# Tuning a nanobody against a strand and helix of a fish phosphatase

A site that combines an exposed strand with a charged helix poses an awkward chemical problem. The strand offers backbone hydrogen bonds, while the helix mixes acidic and basic side chains that are costly to strip of water unless each finds a partner. Here the target was a protein-tyrosine-phosphatase from notothenioid fish, possibly a single domain of it, and the binder was a nanobody.

Target: MLQLCQVTRSLFISNCRSACSEELLQRENITFVINVSKKQPFPADVQRWQTLRIPVYDDPNEDLLSHFDRSADSIQQEALRGGRSLVYCKNGRSRSATICIAYLMKHREMKLFEAKLVRNI

Starting nanobody: DVQLVESGGGLVQPGGSLRLSCAASGRIDPSADMGWFRQAPGKAREFVVAIDSGGMTRDAVSLEGRFTISRDNAKNTVYLQINSLRPEDTAVYYCASTAGPPSVVSYLEKDYKYWGQGTLVTVSS

The predicted pose of the binder on its target:
């Protein structure tokens, strides 16, 4: 099932298959696409979206922490200008969720366990 | 105090490829972002792509694999590989660098302090 899961009014999370559905991105008015992977593709016609790549493998040794501040600030910048962001990785459960949690903790003052509970919706 | 020198521009046929280089020298902040802007004839200069010291990249416009940025921190050099060139890619390509690490990898021209002289890419039609 292809879907974008809403985290906030302006922030979505998904797996790569759903993120590559241009119809879904247009329907949800996505303006900014954050790809948390080294090798997963962007949507085919990404001319319509600004993009950010966080180049990490799905590997516990990858340094995702060093990207938290800048990625969280990028999501907030887009939200403040009226845009809507999508964060994805291959499966939409680990890397992308971690970046979304970093944003929620930094800019929405949510505690870690609350952010995990929102993710399960 | 920071000099940026672009190279690799030239005349190419549609469908061709170019690799642009930007060598940085002087008092380089190793945490600074580096990026590429371009200015087509009669148009404003526009953001193409940027990369931070950790490899995070930002595009204002999707390049669909036609444009690939890379960075060699040991050489203080960034590269822009441009494939499948089209006439609309004709522009002066500028390398730019921030003074230090901004809070985001910026697409805004005003956030870039140091600029190269530009290298002309012409795609014949």
């Amino acid at each position: 099932m292809l879907q974008l899961c809403q985290v906030t009014r302006s922030l979505f999370i998904s797996n790569c298959r759903s993120a590559c559905s241009e119809e879904l991105l247009q329907r949800e008015n996505i303006t900014f696409v954050i790809n948390v992977s080294k090798k997963q593709p962007f949507p085919a016609d990404v001319q319509r979206w600004q993009t950010l790549r966080i180049p990490v493998y799905d590997d516990p040794n990858e340094d995702l922490l060093s990207h938290f501040d800048r990625s969280a600030d990028s999501i907030q910048q887009e939200a403040l200008r009226g845009g809507r962001s999508l964060v994805y990785c291959k499966n939409g459960r680990s890397r992308s969720a971690t970046i979304c949690i970093a944003y929620l903790m930094k800019h929405r003052e949510m505690k870690l366990f609350e952010a995990k509970l929102v993710r399960n919706i | 105090d920071v000099q940026l020198v672009e190279s690799g521009g030239g005349l190419v046929q549609p469908g061709g490829s170019l690799r642009l280089s930007c060598a940085a020298s002087g008092r380089i902040d190793p945490s600074a972002d580096m990026g590429w802007f371009r200015q087509a004839p009669g148009k404003a200069r526009e953001f193409v792509v940027a990369i931070d010291s950790g490899g995070m990249t930002r595009d204002a416009v999707s390049l669909e694999g036609r444009f690939t940025i890379s960075r060699d921190n040991a050489k203080n050099t960034v590269y822009l590989q441009i494939n499948s060139l089209r006439p609309e890619d004709t522009a002066v390509y500028y390398c730019a660098s921030t003074a230090g690490p901004p809070s985001v990898v910026s697409y805004l021209e005003k956030d870039y302090k140091y600029w190269g002289q530009g290298t002309l890419v012409t795609v014949s039609s």

All structures and outcomes were computed, with each verdict resting on a structure predictor's interface score and none on an assay. Numbering is sequential along each chain, not an antibody scheme.

At the start, the nanobody's Thr57 and Asp59 in CDR2 paired backbone to backbone with the target's Arg53 and Thr51. Its Asp33 (CDR1) and Asp52 (CDR2) formed salt bridges with the target's helical Arg70, and CDR3 lay against the same helix. Each mutant was built on, and compared with, the best design so far, the incumbent.

## The CDR2 strand and the CDR3 loop

The first mutant, Arg58Ala with Tyr107Ala, was far inferior by the score, and the model could no longer place it confidently. Arg58 in CDR2 had rested on the target's Phe32 and hydrogen-bonded to Gln50 and Gln77, whereas Tyr107 in CDR3 only grazed the target. Alanine cannot replace arginine's reach or hydrogen bonds, which makes that swap the likelier cause, though the pair was not separated.

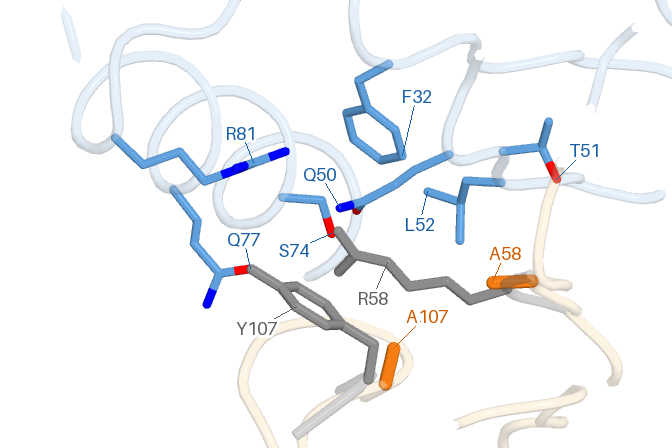
Arg58Ala and Tyr107Ala overlaid on the earlier pose near the target's Phe32, Gln50, Gln77 and Arg81, with old side chains gray, new ones orange and target residues blue. The close-ups each come from a single predicted structure, whose polar contacts are dashed; the text goes by what most predictions agree on, which may be fewer bonds.

Thr57Ile with Pro102Leu was superior and became the incumbent. Position 57 kept its backbone pairing with the target's Arg53, position 102 in CDR3 kept its backbone hydrogen bond to Arg70, and the neighboring binder residue Ser103 now rested on the target's Asp73. Isoleucine suits strands, and removing proline may have let the loop settle, but neither swap can take the credit alone.

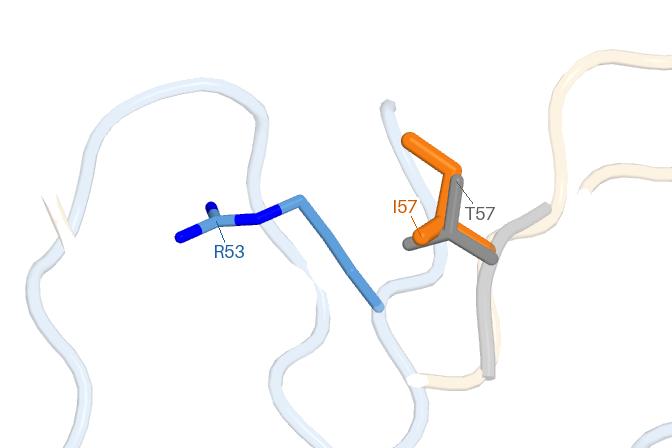
Thr57Ile beside the target's Arg53.

Combining Ile57Tyr, Arg58Tyr and Ser103Trp gave a far inferior mutant with no reliable pose. The old residues had met the target's Arg53 backbone, Phe32 and Asp73, respectively. Three aromatic rings may have been too much bulk for these spots.

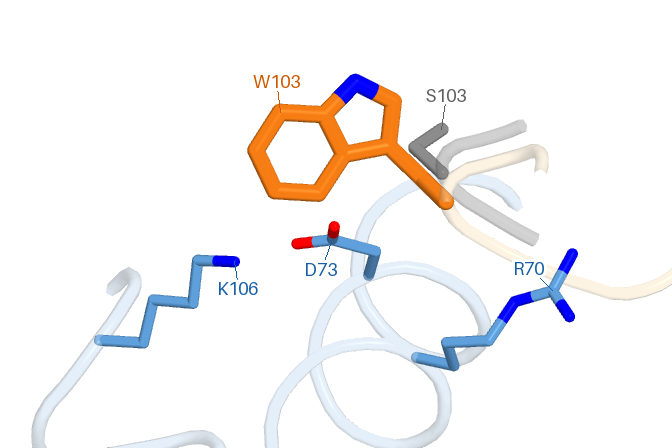
Ser103Trp overlaid on the earlier pose near the target's Arg70 and Asp73.

Ser103Phe, on its own, was far inferior by the score. Serine had sat against the target's Asp73, and with phenylalanine no confident complex formed. A large nonpolar ring probably crowded the helix and offered the carboxylate nothing in exchange for its water.

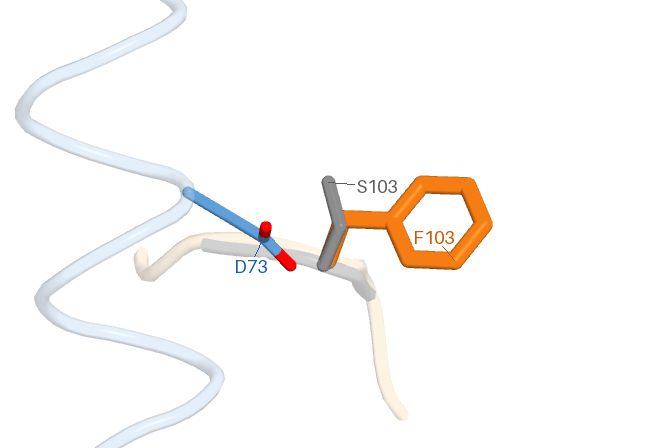
Ser103Phe next to the target's Asp73.

## The rim of the interface

With Tyr107Asp, the design was superior by the score, and this swap was carried forward. Tyrosine had by then been leaning on the target's Gln50, whereas aspartate hydrogen-bonded to it and formed a salt bridge with Arg81. A carboxylate suits this pairing of an amide and a positive charge. The gain came even though the binder's Arg58 now lay near the like-charged Arg81, and its Asp59 lost a hydrogen bond to the target's Thr51 while keeping the main-chain pairing.

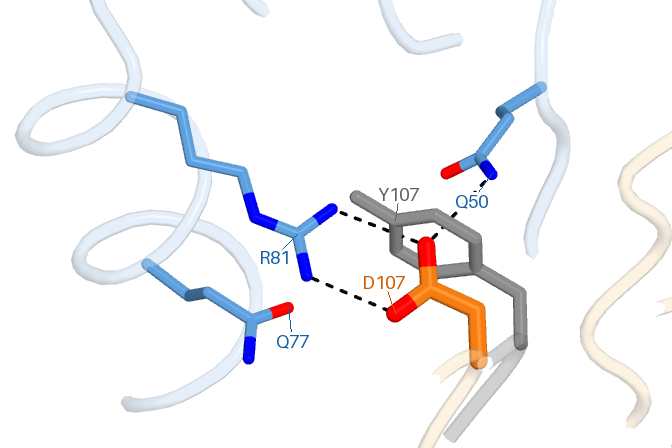
Tyr107Asp among the target's Gln50, Gln77 and Arg81.

Gly54Ile, Asp59Gly and Lys113Asp together proved superior, so all three entered the incumbent. The binder's Gly54 in CDR2 had only brushed the target's Pro55 and His67, while isoleucine packed against Ser66 and His67. Gly59 preserved the backbone pairing with Thr51, and position 113 in CDR3 made no lasting contact before or after. The added packing is the most visible explanation, although no mutant isolated it.

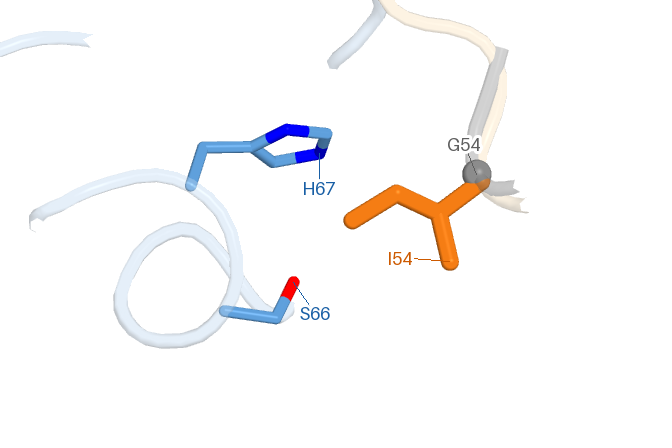
Gly54Ile against the target's Ser66 and His67.

## The helix face around the target's Arg70

Val104Arg plus Leu108Glu, both in CDR3, was far inferior and left the docking uncertain. Val104 had lain on the target's Asp73 and Ser74 while its backbone hydrogen-bonded to Arg70, whereas Leu108 hardly reached Arg81. Both new charges had opposite charges nearby, yet that was not enough. Plausibly, a long arginine could not fit where the compact valine had, but the glutamate may have contributed.

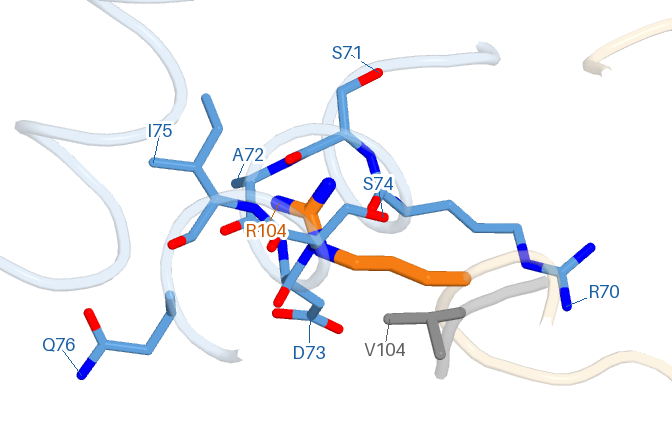
Val104Arg overlaid on the earlier pose along the target's helix, including Arg70, Asp73 and Ser74.

The mutant carrying Ile54Lys, Met56Ile and Val105Ile came out far inferior by the score, without a trustworthy pose. The binder's Ile54 had covered the target's Ser66 and His67, Met56 had packed against Leu52, His67 and Arg70, and Val105 had only skimmed Arg70. Lysine brought positive charge near that arginine, and branched isoleucine may have fitted less well than flexible methionine. The blame cannot be divided.

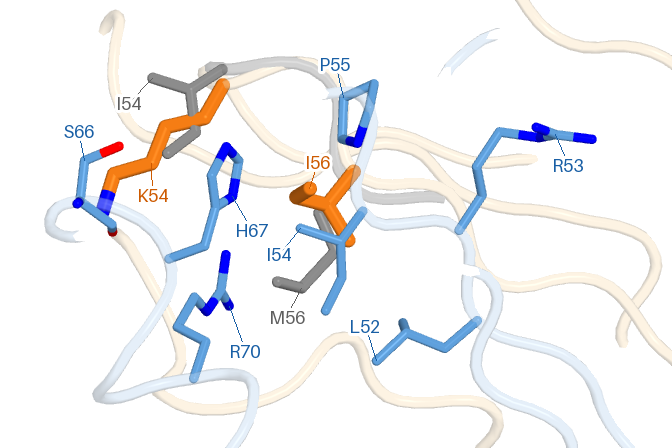
Met56Ile and Ile54Lys overlaid on the earlier pose near the target's Leu52, Ser66, His67 and Arg70.

Gly59Lys, Ser103Asp and Leu108Ala made a far inferior combination that the model could not dock with confidence. Gly59 had paired with the target's Thr51, Ser103 had touched Asp73, and Leu108 had been marginal. Repulsion between the new aspartate and the target's Asp73 is a reasonable suspect, though the other swaps cannot be cleared.

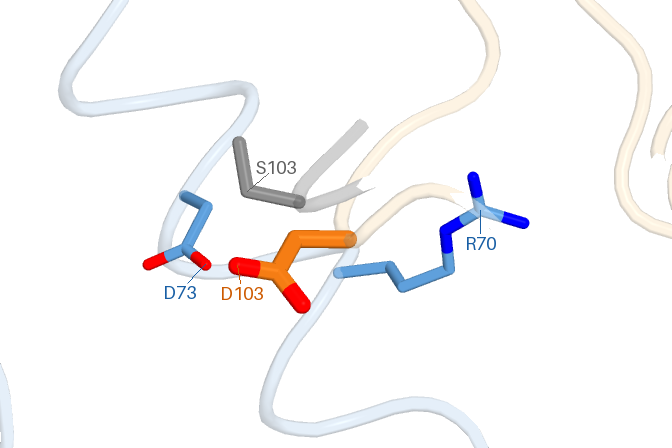
Ser103Asp overlaid on the earlier pose beside the target's Arg70 and Asp73.

Asp33Gln was a single swap, and the score rated it far inferior. The salt bridge to the target's Arg70 dwindled to a glancing contact. The binder's Val104 also lost its backbone hydrogen bond to Arg70, and its Ile54 came away from Ser66. This suggests that the negative charge held Arg70 in position for the surrounding contacts, a job the neutral amide could not do.

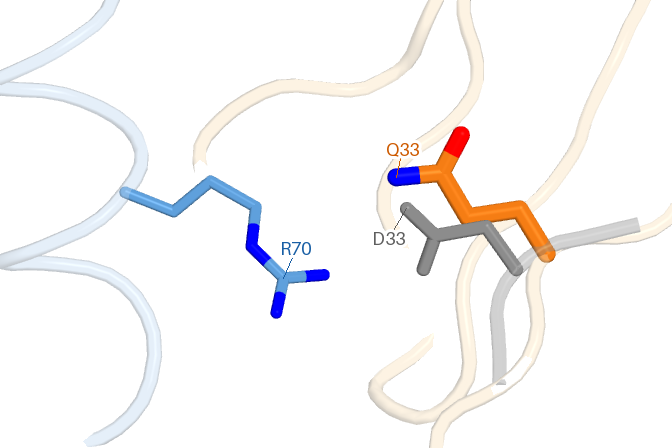
Asp33Gln facing the target's Arg70.

## Backbone contacts and their neighbors

Gly59Thr was about level with the incumbent and was not kept. The main-chain pairing with the target's Thr51 persisted, the binder's Arg58 gained packing on Gln50, and its framework Glu64 gained a hydrogen bond to Thr51. The contacts do not explain why these additions brought no benefit.

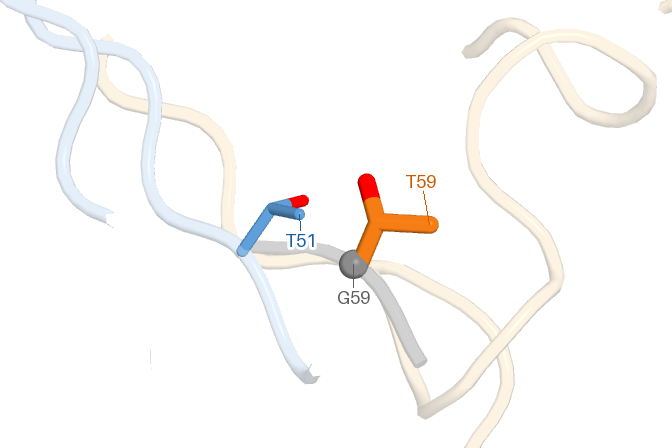
Gly59Thr beside the target's Thr51.

The score was essentially unchanged by Leu102His, so leucine stayed. Histidine made the same backbone hydrogen bond to the target's Arg70, as proline had originally. This position seemed to work chiefly through its main chain.

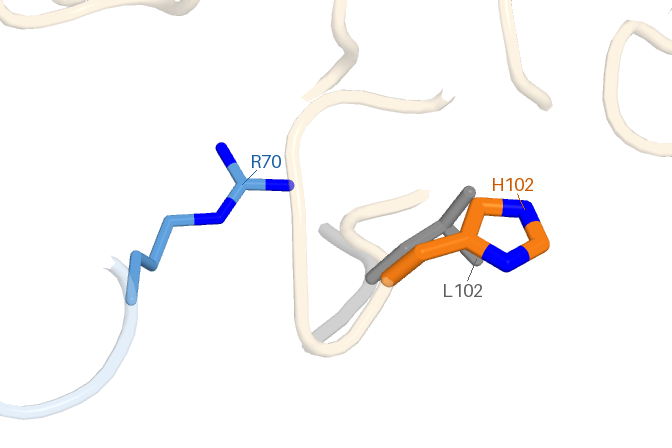
Leu102His near the target's Arg70.

Ile54Leu with Leu108Trp roughly tied with the incumbent, which remained in place. Leucine at the binder's position 54 still packed on the target's His67 but no longer on Ser66. At 108, a faint contact with Arg81 gave way to no persistent contact. Either aliphatic residue appeared adequate over His67, and the tryptophan probably lay outside the interface.

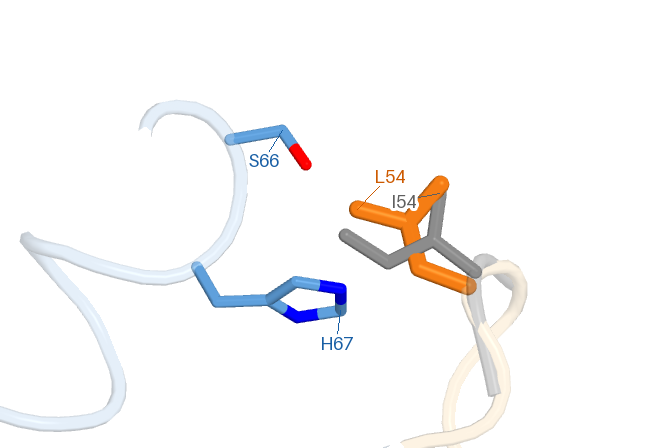
Ile54Leu near the target's Ser66 and His67.

Ile57Phe with Gly59Tyr was far inferior by the score. Both positions kept their backbone pairing, with the target's Arg53 and Thr51, and phenylalanine even added packing on Arg53. The contacts therefore do not account for the drop, and it could have come from either ring or both.

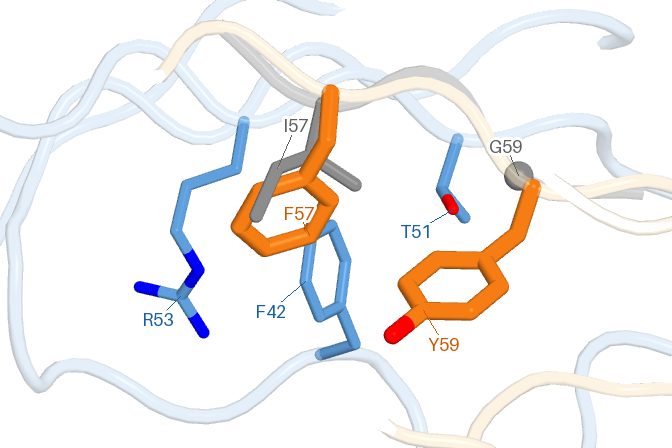
Ile57Phe and Gly59Tyr near the target's Phe42, Thr51 and Arg53.

Arg58Ile alone gave a far inferior design with no dependable pose. Arginine had hydrogen-bonded to the target's Gln50 and Gln77, linking strand and helix. Isoleucine removed the like-charge encounter with Arg81, but it is short and its side chain cannot donate hydrogen bonds. That loss apparently mattered more, consistent with the earlier mutants containing alanine or tyrosine here.

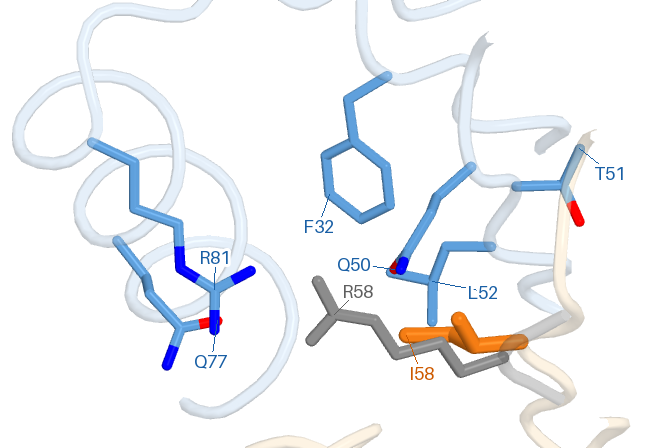
Arg58Ile overlaid on the earlier pose near the target's Phe32, Gln50, Gln77 and Arg81.

## The assembled interface

The best design carried Gly54Ile, Thr57Ile, Asp59Gly, Pro102Leu, Tyr107Asp and Lys113Asp. It was far superior to the start by the score, and its interface was predicted with confidence.

Final nanobody: DVQLVESGGGLVQPGGSLRLSCAASGRIDPSADMGWFRQAPGKAREFVVAIDSIGMIRGAVSLEGRFTISRDNAKNTVYLQINSLRPEDTAVYYCASTAGPLSVVSDLEKDYDYWGQGTLVTVSS

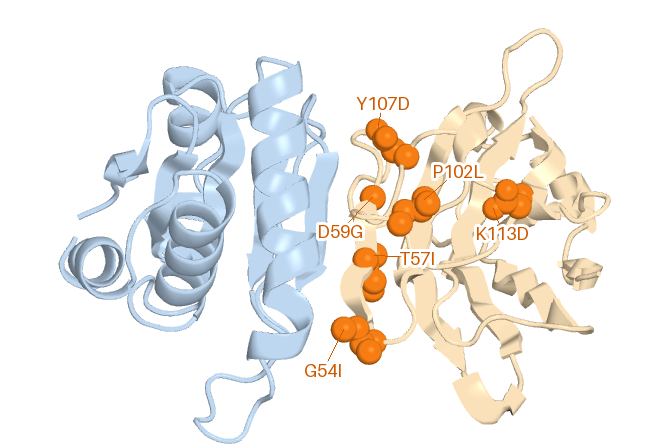
The final complex, with the target pale blue, the binder pale orange and side chains that differ from the start shown as orange spheres.

## What this target wants

The predictions favor acidic side chains facing the target's arginines: binder Asp33 and Asp52 at Arg70, and Asp107 at Arg81 and Gln50. They also favor Arg58 reaching the target's Gln50 and Gln77. Single swaps support the choices at 33, 58 and 107, while Asp52 was never varied.

Around those polar anchors, the modelled interface prefers binder isoleucine or leucine at 54 over the target's His67, Met56 against Leu52, His67 and Arg70, and compact Ser103 and Val104 against the helix at Asp73. The evidence for 54, 56 and 104 comes only from combined swaps. Binder positions 57, 59 and 102 contribute backbone hydrogen bonds, with isoleucine serving at 57, glycine or threonine at 59, and leucine or histidine at 102.

The predictions argue against neutralizing the binder's Asp33, replacing Arg58 with a nonpolar residue, putting a bulky ring at 103, or placing aromatics at both 57 and 59. Less certainly, they also disfavor new charges at the packing positions 54, 103 and 104.